Side-chain substitutions in a minibinder against an Ig-like domain-containing protein

The starting design was a 93-residue minibinder that set three helices against its target, an Ig-like domain-containing protein. The second and third helices made most of the contacts, spanning the target's helical N-terminal segment, several strands and the adjoining loops. All structures and binding effects described here came from computation, not from measurement.

Target sequence: MARLMVSWVYGAMEVTVPDPYTVVLPLQPVTLRCRYETTATTSPIVTWTYKSPCPGTGTGTSTGTGTTCPDTDRTVRIVAAKQGSAVTVGPFYQGRPITIVNEADLQLGPAAWGDGGSYVCSVASVEDLLGSSEATAELVVLG

Starting binder sequence: DAEERLLRAFARFSKREQRRILRALYRALVAIFQRRYIAKVRKFNRKNPGASRDDKRMIQRLFRQQLRQVIKQVRRELQAFLRAGDRLKRRQQ

Backbone model:
């Protein structure tokens, strides 16, 4: 009880992306890894969110003065979310062979032209108060 | 340890007092988790203003589902704590 109370009131979350920059060819299978540590007693919600590149700041090739832009200028789409064993694919991605495996790893499947951009792994729980809750993987699709 | 000390202190209360304490604790924890649920949904919406209505509804649904699961877990643990107190009283007789 006492330890459980501490986790419920002062819960913590840490999220990391081991491979923050990934380059693939079109049709190459893509897996974006995400790891988290949590004090939560119930399964957190793992969400992968796509954000399009900022105008004029192309991944790894832009030398413009602005490397960031407001998120309102980006196309934002949920790719997939997982809670426990249940994976839900985002509405825009219906019909693609997308899932989340190994707790938080996004299997995006064969890379499509236009998949390039930022993929944010967000891990959240109502039990968490402390720590970081998201990390970003950049994807570049050559061609 | 701290868990055993807490259980011994709790077991000294009458059954009526024990139920009152656990009901108050339950209400406090549910209020905390409900506030955090609202904050997490608002945070998603702030960080993702370009997200579609369908995406925002999906996230809200998932957090609401998680909230229900956490509340259910709280109830189970408080009931288990009450039963552990009863077992402790019987051992001391």
């Amino acid at each position: 009880m006492a330890r459980l109370m501490v986790s419920w009131v002062y819960g913590a979350m840490e999220v990391t992306v081991p491979d923050p920059y990934t380059v693939v060819l079109p049709l190459q299978p893509v897996t974006l890894r995400c790891r988290y540590e949590t004090t939560a007693t119930t399964s957190p919600i793992v969400t992968w969110t796509y954000k399009s590149p900022c105008p004029g700041t192309g991944t790894g090739t832009s030398t413009g003065t602005g490397t960031t832009c407001p998120d309102t200028d980006r196309t934002v789409r949920i790719v997939a979310a997982k809670q426990g064993s249940a994976v839900t694919v985002g509405p825009f991605y219906q019909g693609r062979p997308i899932t989340i495996v190994n707790e938080a790893d996004l299997q995006l499947g064969p890379a499509a032209w236009g998949d390039g951009g930022s993929y944010v792994c967000s891990v959240a729980s109502v039990e968490d108060l402390l720590g970081s809750s998201e990390a970003t993987a950049e994807l570049v699709v050559l061609g | 340890d701290a868990e055993e000390r807490l259980l011994r202190a709790f077991a000294r209360f009458s059954k009526r007092e024990q139920r009152r304490i656990l009901r108050a604790l339950y209400r406090a924890l549910v209020a905390i988790f409900q506030r955090r649920y609202i904050a997490k949904v608002r945070k998603f919406n702030r960080k993702n203003p370009g997200a579609s209505r369908d995406d925002k509804r999906m996230i809200q649904r998932l957090f609401r589902q998680q909230l229900r699961q956490v509340i259910k877990q709280v109830r189970r643990e408080l009931q288990a704590f009450l039963r552990a107190g009863d077992r402790l009283k019987r051992r001391q007789q």

At one end of the interface, binder L6, L25, L29, V74, L78 and F81 gathered around target M1, M5 and W8. In the middle, binder F33, R36, K40, Q66 and V70 met the target loop from S125 to D128. At the other end, binder F44, D55, M58 and I59 surrounded target I78. Each step mutated the baseline, meaning the best binder design up to that point.

Step 1 introduced K43V in the second helix, replacing a lysine hydrogen-bonded to target S133. The binder bearing K43V was predicted to engage the target about as tightly as the baseline, and the mutation was not kept. Valine made no stable target contact, which suggested that the original hydrogen bond contributed little.

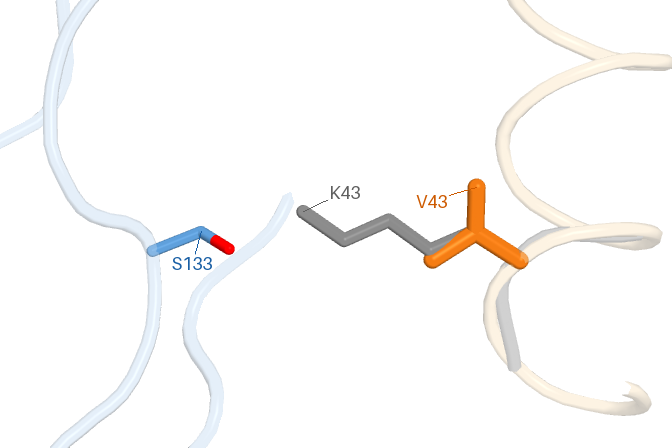
Binder K43V beside target S133, with the old side chain in gray, the new one in orange and the target residue in blue. The close-ups each come from a single predicted structure, whose polar contacts are dashed; only those that persist from model to model count as bonds in the text.

Step 2 made K40R, one turn away, where lysine lay against target S125 and hydrogen-bonded to the backbone of D128. In the computed ranking, the variant roughly matched the baseline, which stayed in place. Arginine bonded to the backbone of target S125, D128 and G131, while contacts elsewhere were both gained and lost. The rearrangement apparently offered no net benefit.

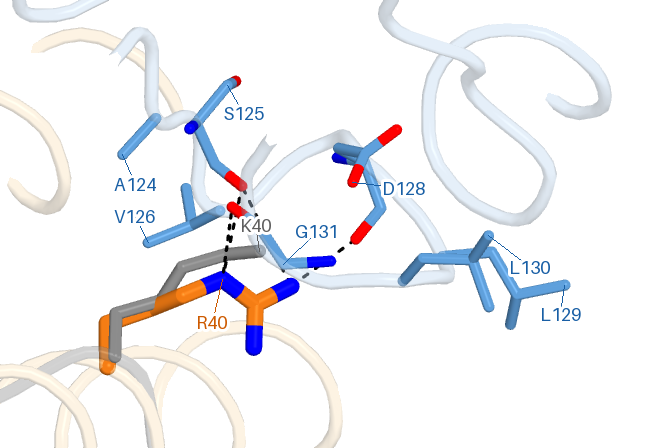
Binder K40R with target S125, D128, G131 and neighboring residues.

Step 3 combined D55E and M58W in the third helix. The aspartate had touched target I78 and bonded to its backbone, and the methionine had rested on target I78 and T88. Against the target, this variant was predicted to perform better, and it became the baseline. Glutamate preserved the backbone bond and also reached target P91, while tryptophan spread across I78, A80, A81, T88 and G90. A longer acid and a broad ring plausibly covered this surface more fully, although this step could not separate their contributions.

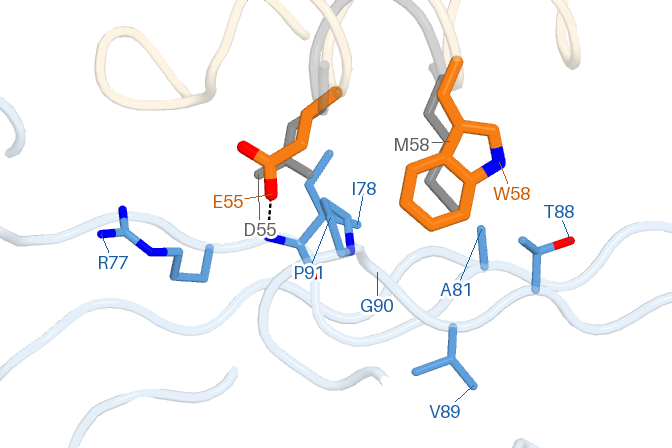
Binder D55E and M58W with target residues including I78, A81, T88 and P91.

Step 4 placed K47L at the end of the second helix, where lysine formed a salt bridge with target E134 and a backbone hydrogen bond to target K51. The variant's predicted affinity was maintained, and the baseline did not change. Leucine kept the backbone bond but lost contact with E134. The salt bridge therefore seemed dispensable, as ion pairs competing with water often are.

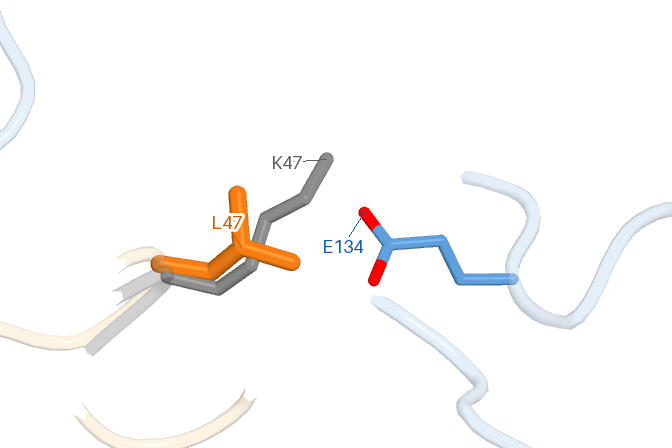
Binder K47L beside target E134.

Step 5 paired K47R with N48E, changing that same lysine and a loop asparagine that only grazed target T49, K51 and V76. Modelled binding dropped, and the pair was discarded. Arginine retained the salt bridge with target E134 but not the backbone bond to K51, while glutamate bonded to T49 and rested against V76. The lost backbone bond or the added negative charge may have been costly, but neither mutation was tested alone.

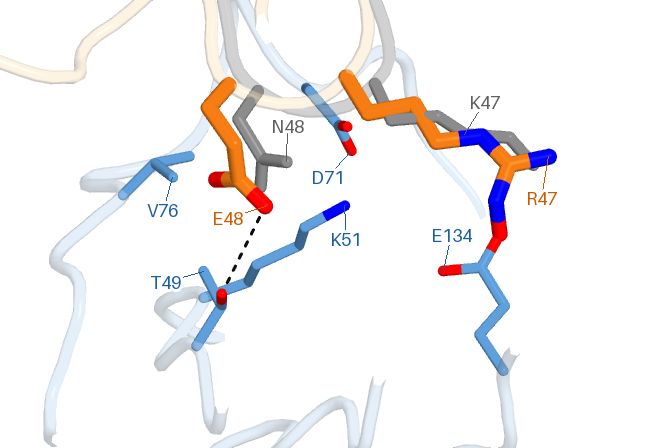
Binder K47R and N48E with target T49, K51, D71, V76 and E134.

Step 6 introduced E55I, replacing the glutamate that bonded to the backbone of target I78 and lay against I78 and P91. This binder was expected to engage the target less tightly than the baseline and was set aside. Isoleucine touched both residues but could not supply the hydrogen bond, and binder K47 and P49 also lost contacts. Nonpolar packing alone thus appeared insufficient at position 55.

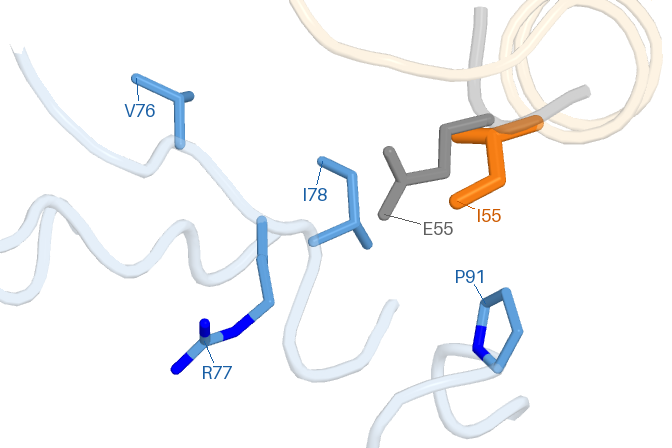
Binder E55I with target V76, R77, I78 and P91.

Step 7 made E3D in the first helix, shortening an acid that hydrogen-bonded to the backbone of target M1 and A2. The prediction placed the variant about level with the baseline, so E3 remained. Aspartate made the same bonds and touched both residues, suggesting that the target's N-terminus could accommodate either length of acid.

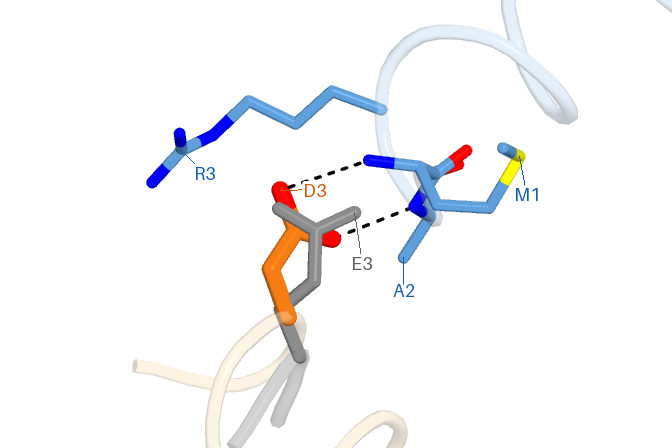
Binder E3D with target M1, A2 and R3.

Step 8 combined F63V and Q66I in the third helix. Phenylalanine had covered target I45 and A124, and glutamine had bonded to the backbone of target S43, A124 and V126. The variant performed far worse than the baseline in the calculation and was rejected. No reliable bound arrangement emerged, so its contacts could not be described. Losing an aromatic ring, losing a hydrogen-bonding amide and adding two β-branched residues to a helix were all possible causes.

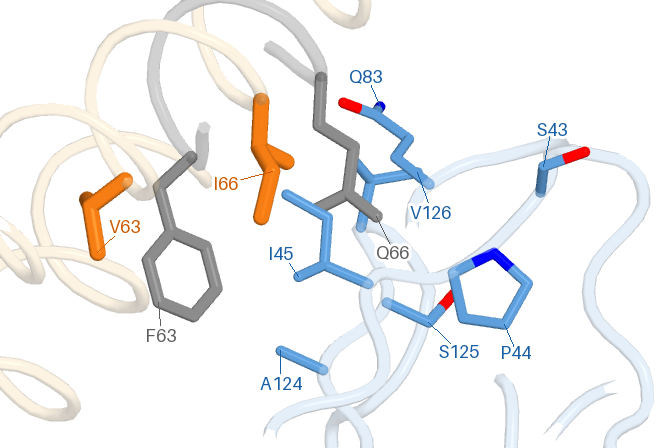
Binder F63V and Q66I with target residues including S43, I45, A124 and V126.

Step 9 introduced F81Y, adding a hydroxyl to a ring that rested on target M1. Computed affinity was essentially unchanged, and the baseline kept F81. Tyrosine made the same contact, and its hydroxyl found no hydrogen-bonding partner on the target, which probably explained the indifference.

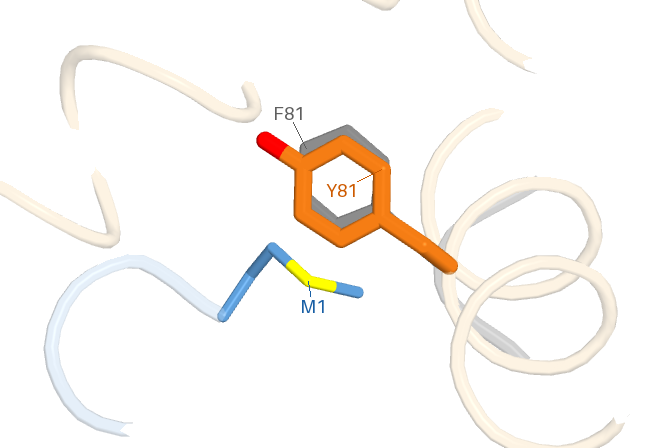
Binder F81Y beside target M1.

Step 10 made Q65Y at a glutamine that only brushed target Q83. Binding held steady in the model, and the mutation was not adopted. Tyrosine was equally marginal to target Q83, although binder L62 gained a contact with that residue. Position 65 seemed too peripheral for a larger side chain to matter.

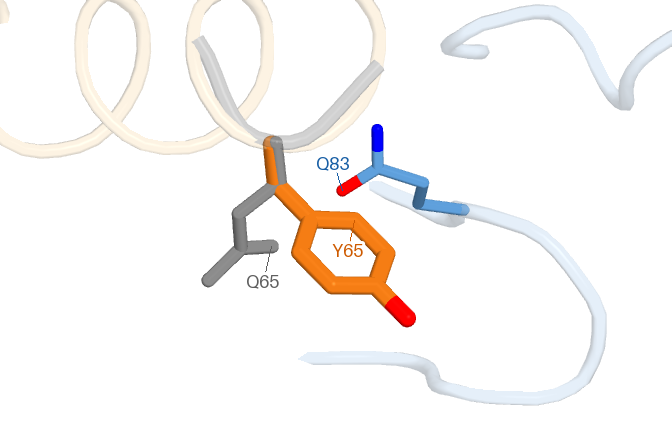
Binder Q65Y beside target Q83.

Step 11 introduced W58F, reducing the ring system that covered target I78, A80, A81, T88 and G90. The resulting binder was predicted to engage the target far less tightly than the baseline, so W58 stayed. Phenylalanine still touched target I78, A81 and T88 but no longer reached A80 or G90, and binder E55 lost its contact with target P91. Contacts gained elsewhere did not compensate. The site appeared to need the full breadth of tryptophan, beyond aromatic character alone.

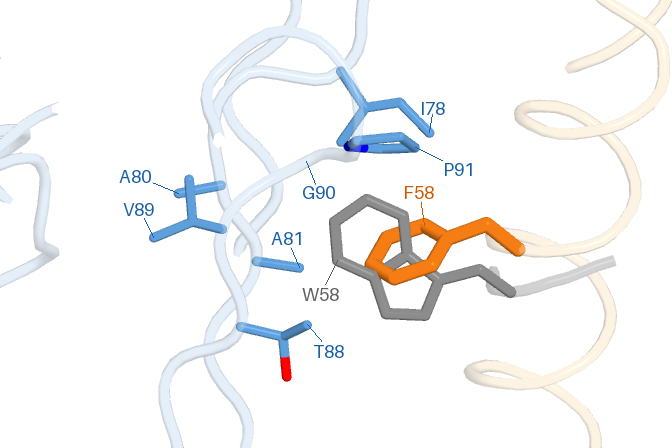
Binder W58F with target residues including I78, A80, A81, T88 and G90.

Step 12 paired E55A with E77Q. The first glutamate had bonded to the backbone of target I78, and the second had lain along target L4 and W8. The pair underperformed the baseline in the prediction and was dropped. Alanine retained only a packing contact with target I78, whereas glutamine preserved the contacts at position 77. Together with E55I, this pointed to the missing backbone bond, though an effect of E77Q could not be excluded.

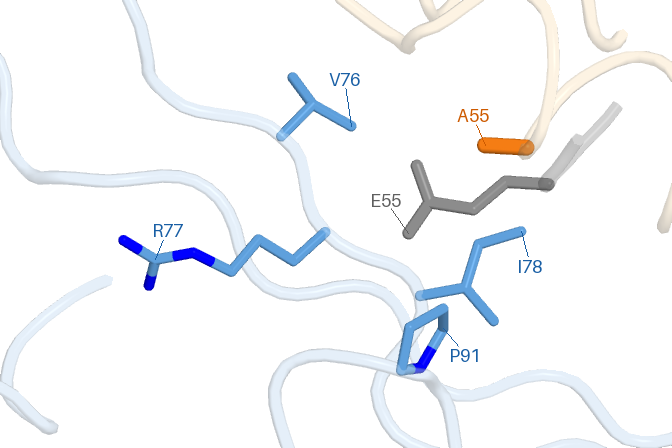
Binder E55A with target V76, R77, I78 and P91.

Step 13 made V74Y, enlarging a third-helix residue that sat against target W8. The variant's modelled performance was on par with the baseline, and V74 was retained. Tyrosine kept that contact, reached target L4 and hydrogen-bonded to target E127, while binder E3 lost its bond to target A2. The contacts did not clearly explain why the extra reach brought no gain.

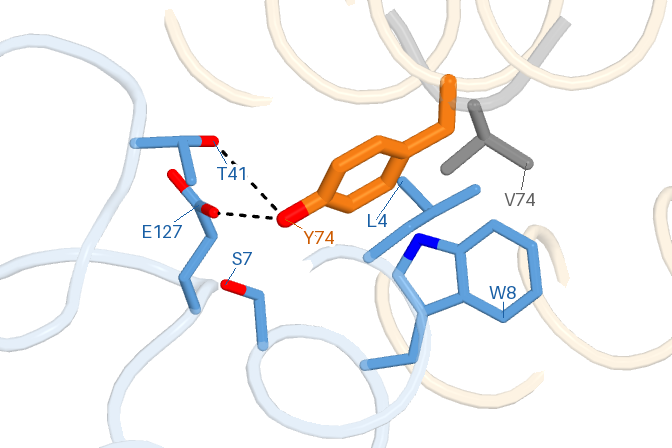
Binder V74Y with target L4, S7, W8, T41 and E127.

Step 14 introduced Q73D at a glutamine in glancing contact with target W8, T41 and T42. Predicted affinity stayed about the same, leaving the baseline as it was. Aspartate only skimmed target W8 and T42, so the position was probably too loosely engaged for the shorter, charged side chain to register.

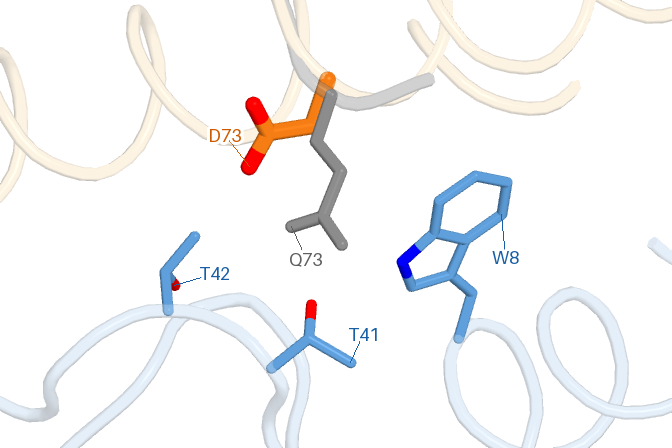
Binder Q73D with target W8, T41 and T42.

Step 15 made Q66N, shortening the amide side chain that bonded to the backbone of target S43, A124 and V126. Binding rose according to the model, and Q66N joined D55E and M58W in the baseline. Asparagine kept the bond to target V126, gave up those to S43 and A124, and formed one with T42. Binder F33, K40 and L62 gained contacts with target V126, D128 and Q83, respectively. The shorter amide may have let the surrounding residues settle more closely against the target.

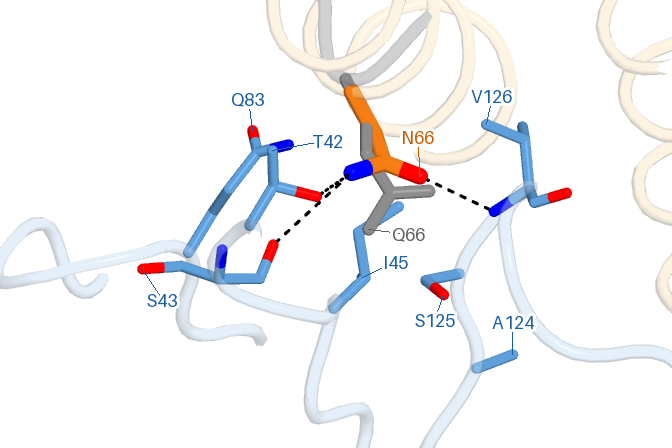
Binder Q66N with target residues including T42, S43, A124, S125 and V126.

Step 16 introduced V70S one turn along the helix, where valine lay against target T42, V126 and E127. The binder bearing V70S was predicted to engage the target more tightly than the baseline, and the mutation was kept. Serine hydrogen-bonded to target T42 and E127, while binder R36 and K40 shifted backbone bonds to target V126 and S125, respectively. A small hydroxyl-bearing residue probably suited these polar neighbors better than valine's methyl groups had.

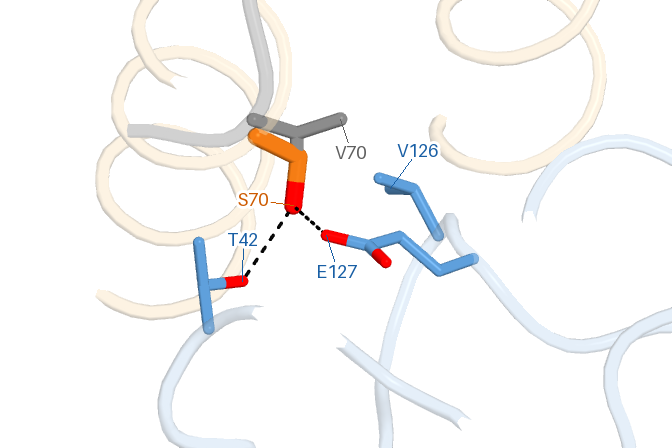
Binder V70S with target T42, V126 and E127.

The best design overall carried D55E, M58W, Q66N and V70S. It ranked far above the starting design in the predictions, and its interface was modelled with confidence.

Final binder sequence: DAEERLLRAFARFSKREQRRILRALYRALVAIFQRRYIAKVRKFNRKNPGASRDEKRWIQRLFRQNLRQSIKQVRRELQAFLRAGDRLKRRQQ

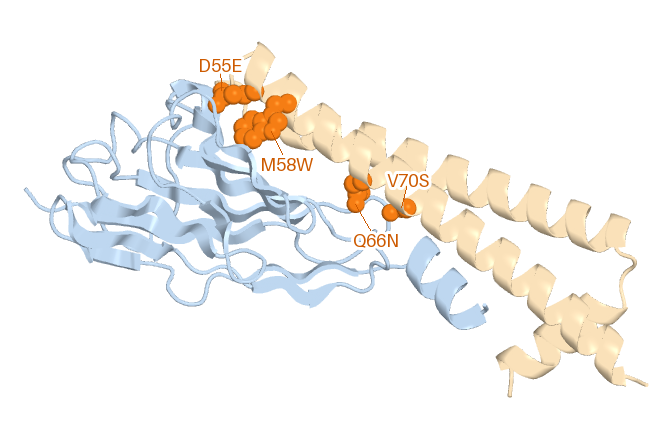
The whole final complex, with the target in pale blue, the binder in pale orange and the side chains that differ from the start as orange spheres.

Taken together, the predictions favored different chemistry at two regions of the target. Over the strand surface around target I78, they favored tryptophan at binder position 58, which in the final complex also touched target V89 and hydrogen-bonded to T88, beside a glutamate at 55 able to bond to the target backbone. Between the target loops bearing T42 and V126, they favored short polar side chains, with asparagine at binder position 66 and serine at 70. In the final complex, that asparagine bonded to the backbone of target S43 and V126. Binder F33, F44 and F63 provided aromatic packing around these regions and R36 added backbone bonds, though none was tested individually.

The predictions disfavored a smaller ring at binder position 58 and a nonpolar side chain at 55, as well as the pairs F63V with Q66I and K47R with N48E. The single mutations tried at positions 3, 40, 43, 47, 65, 73, 74 and 81 made little difference, even where they added contacts. The favored binder combined broad aromatic coverage of the target's strands with hydrogen-bonding side chains whose lengths suited the nearby backbone and loops.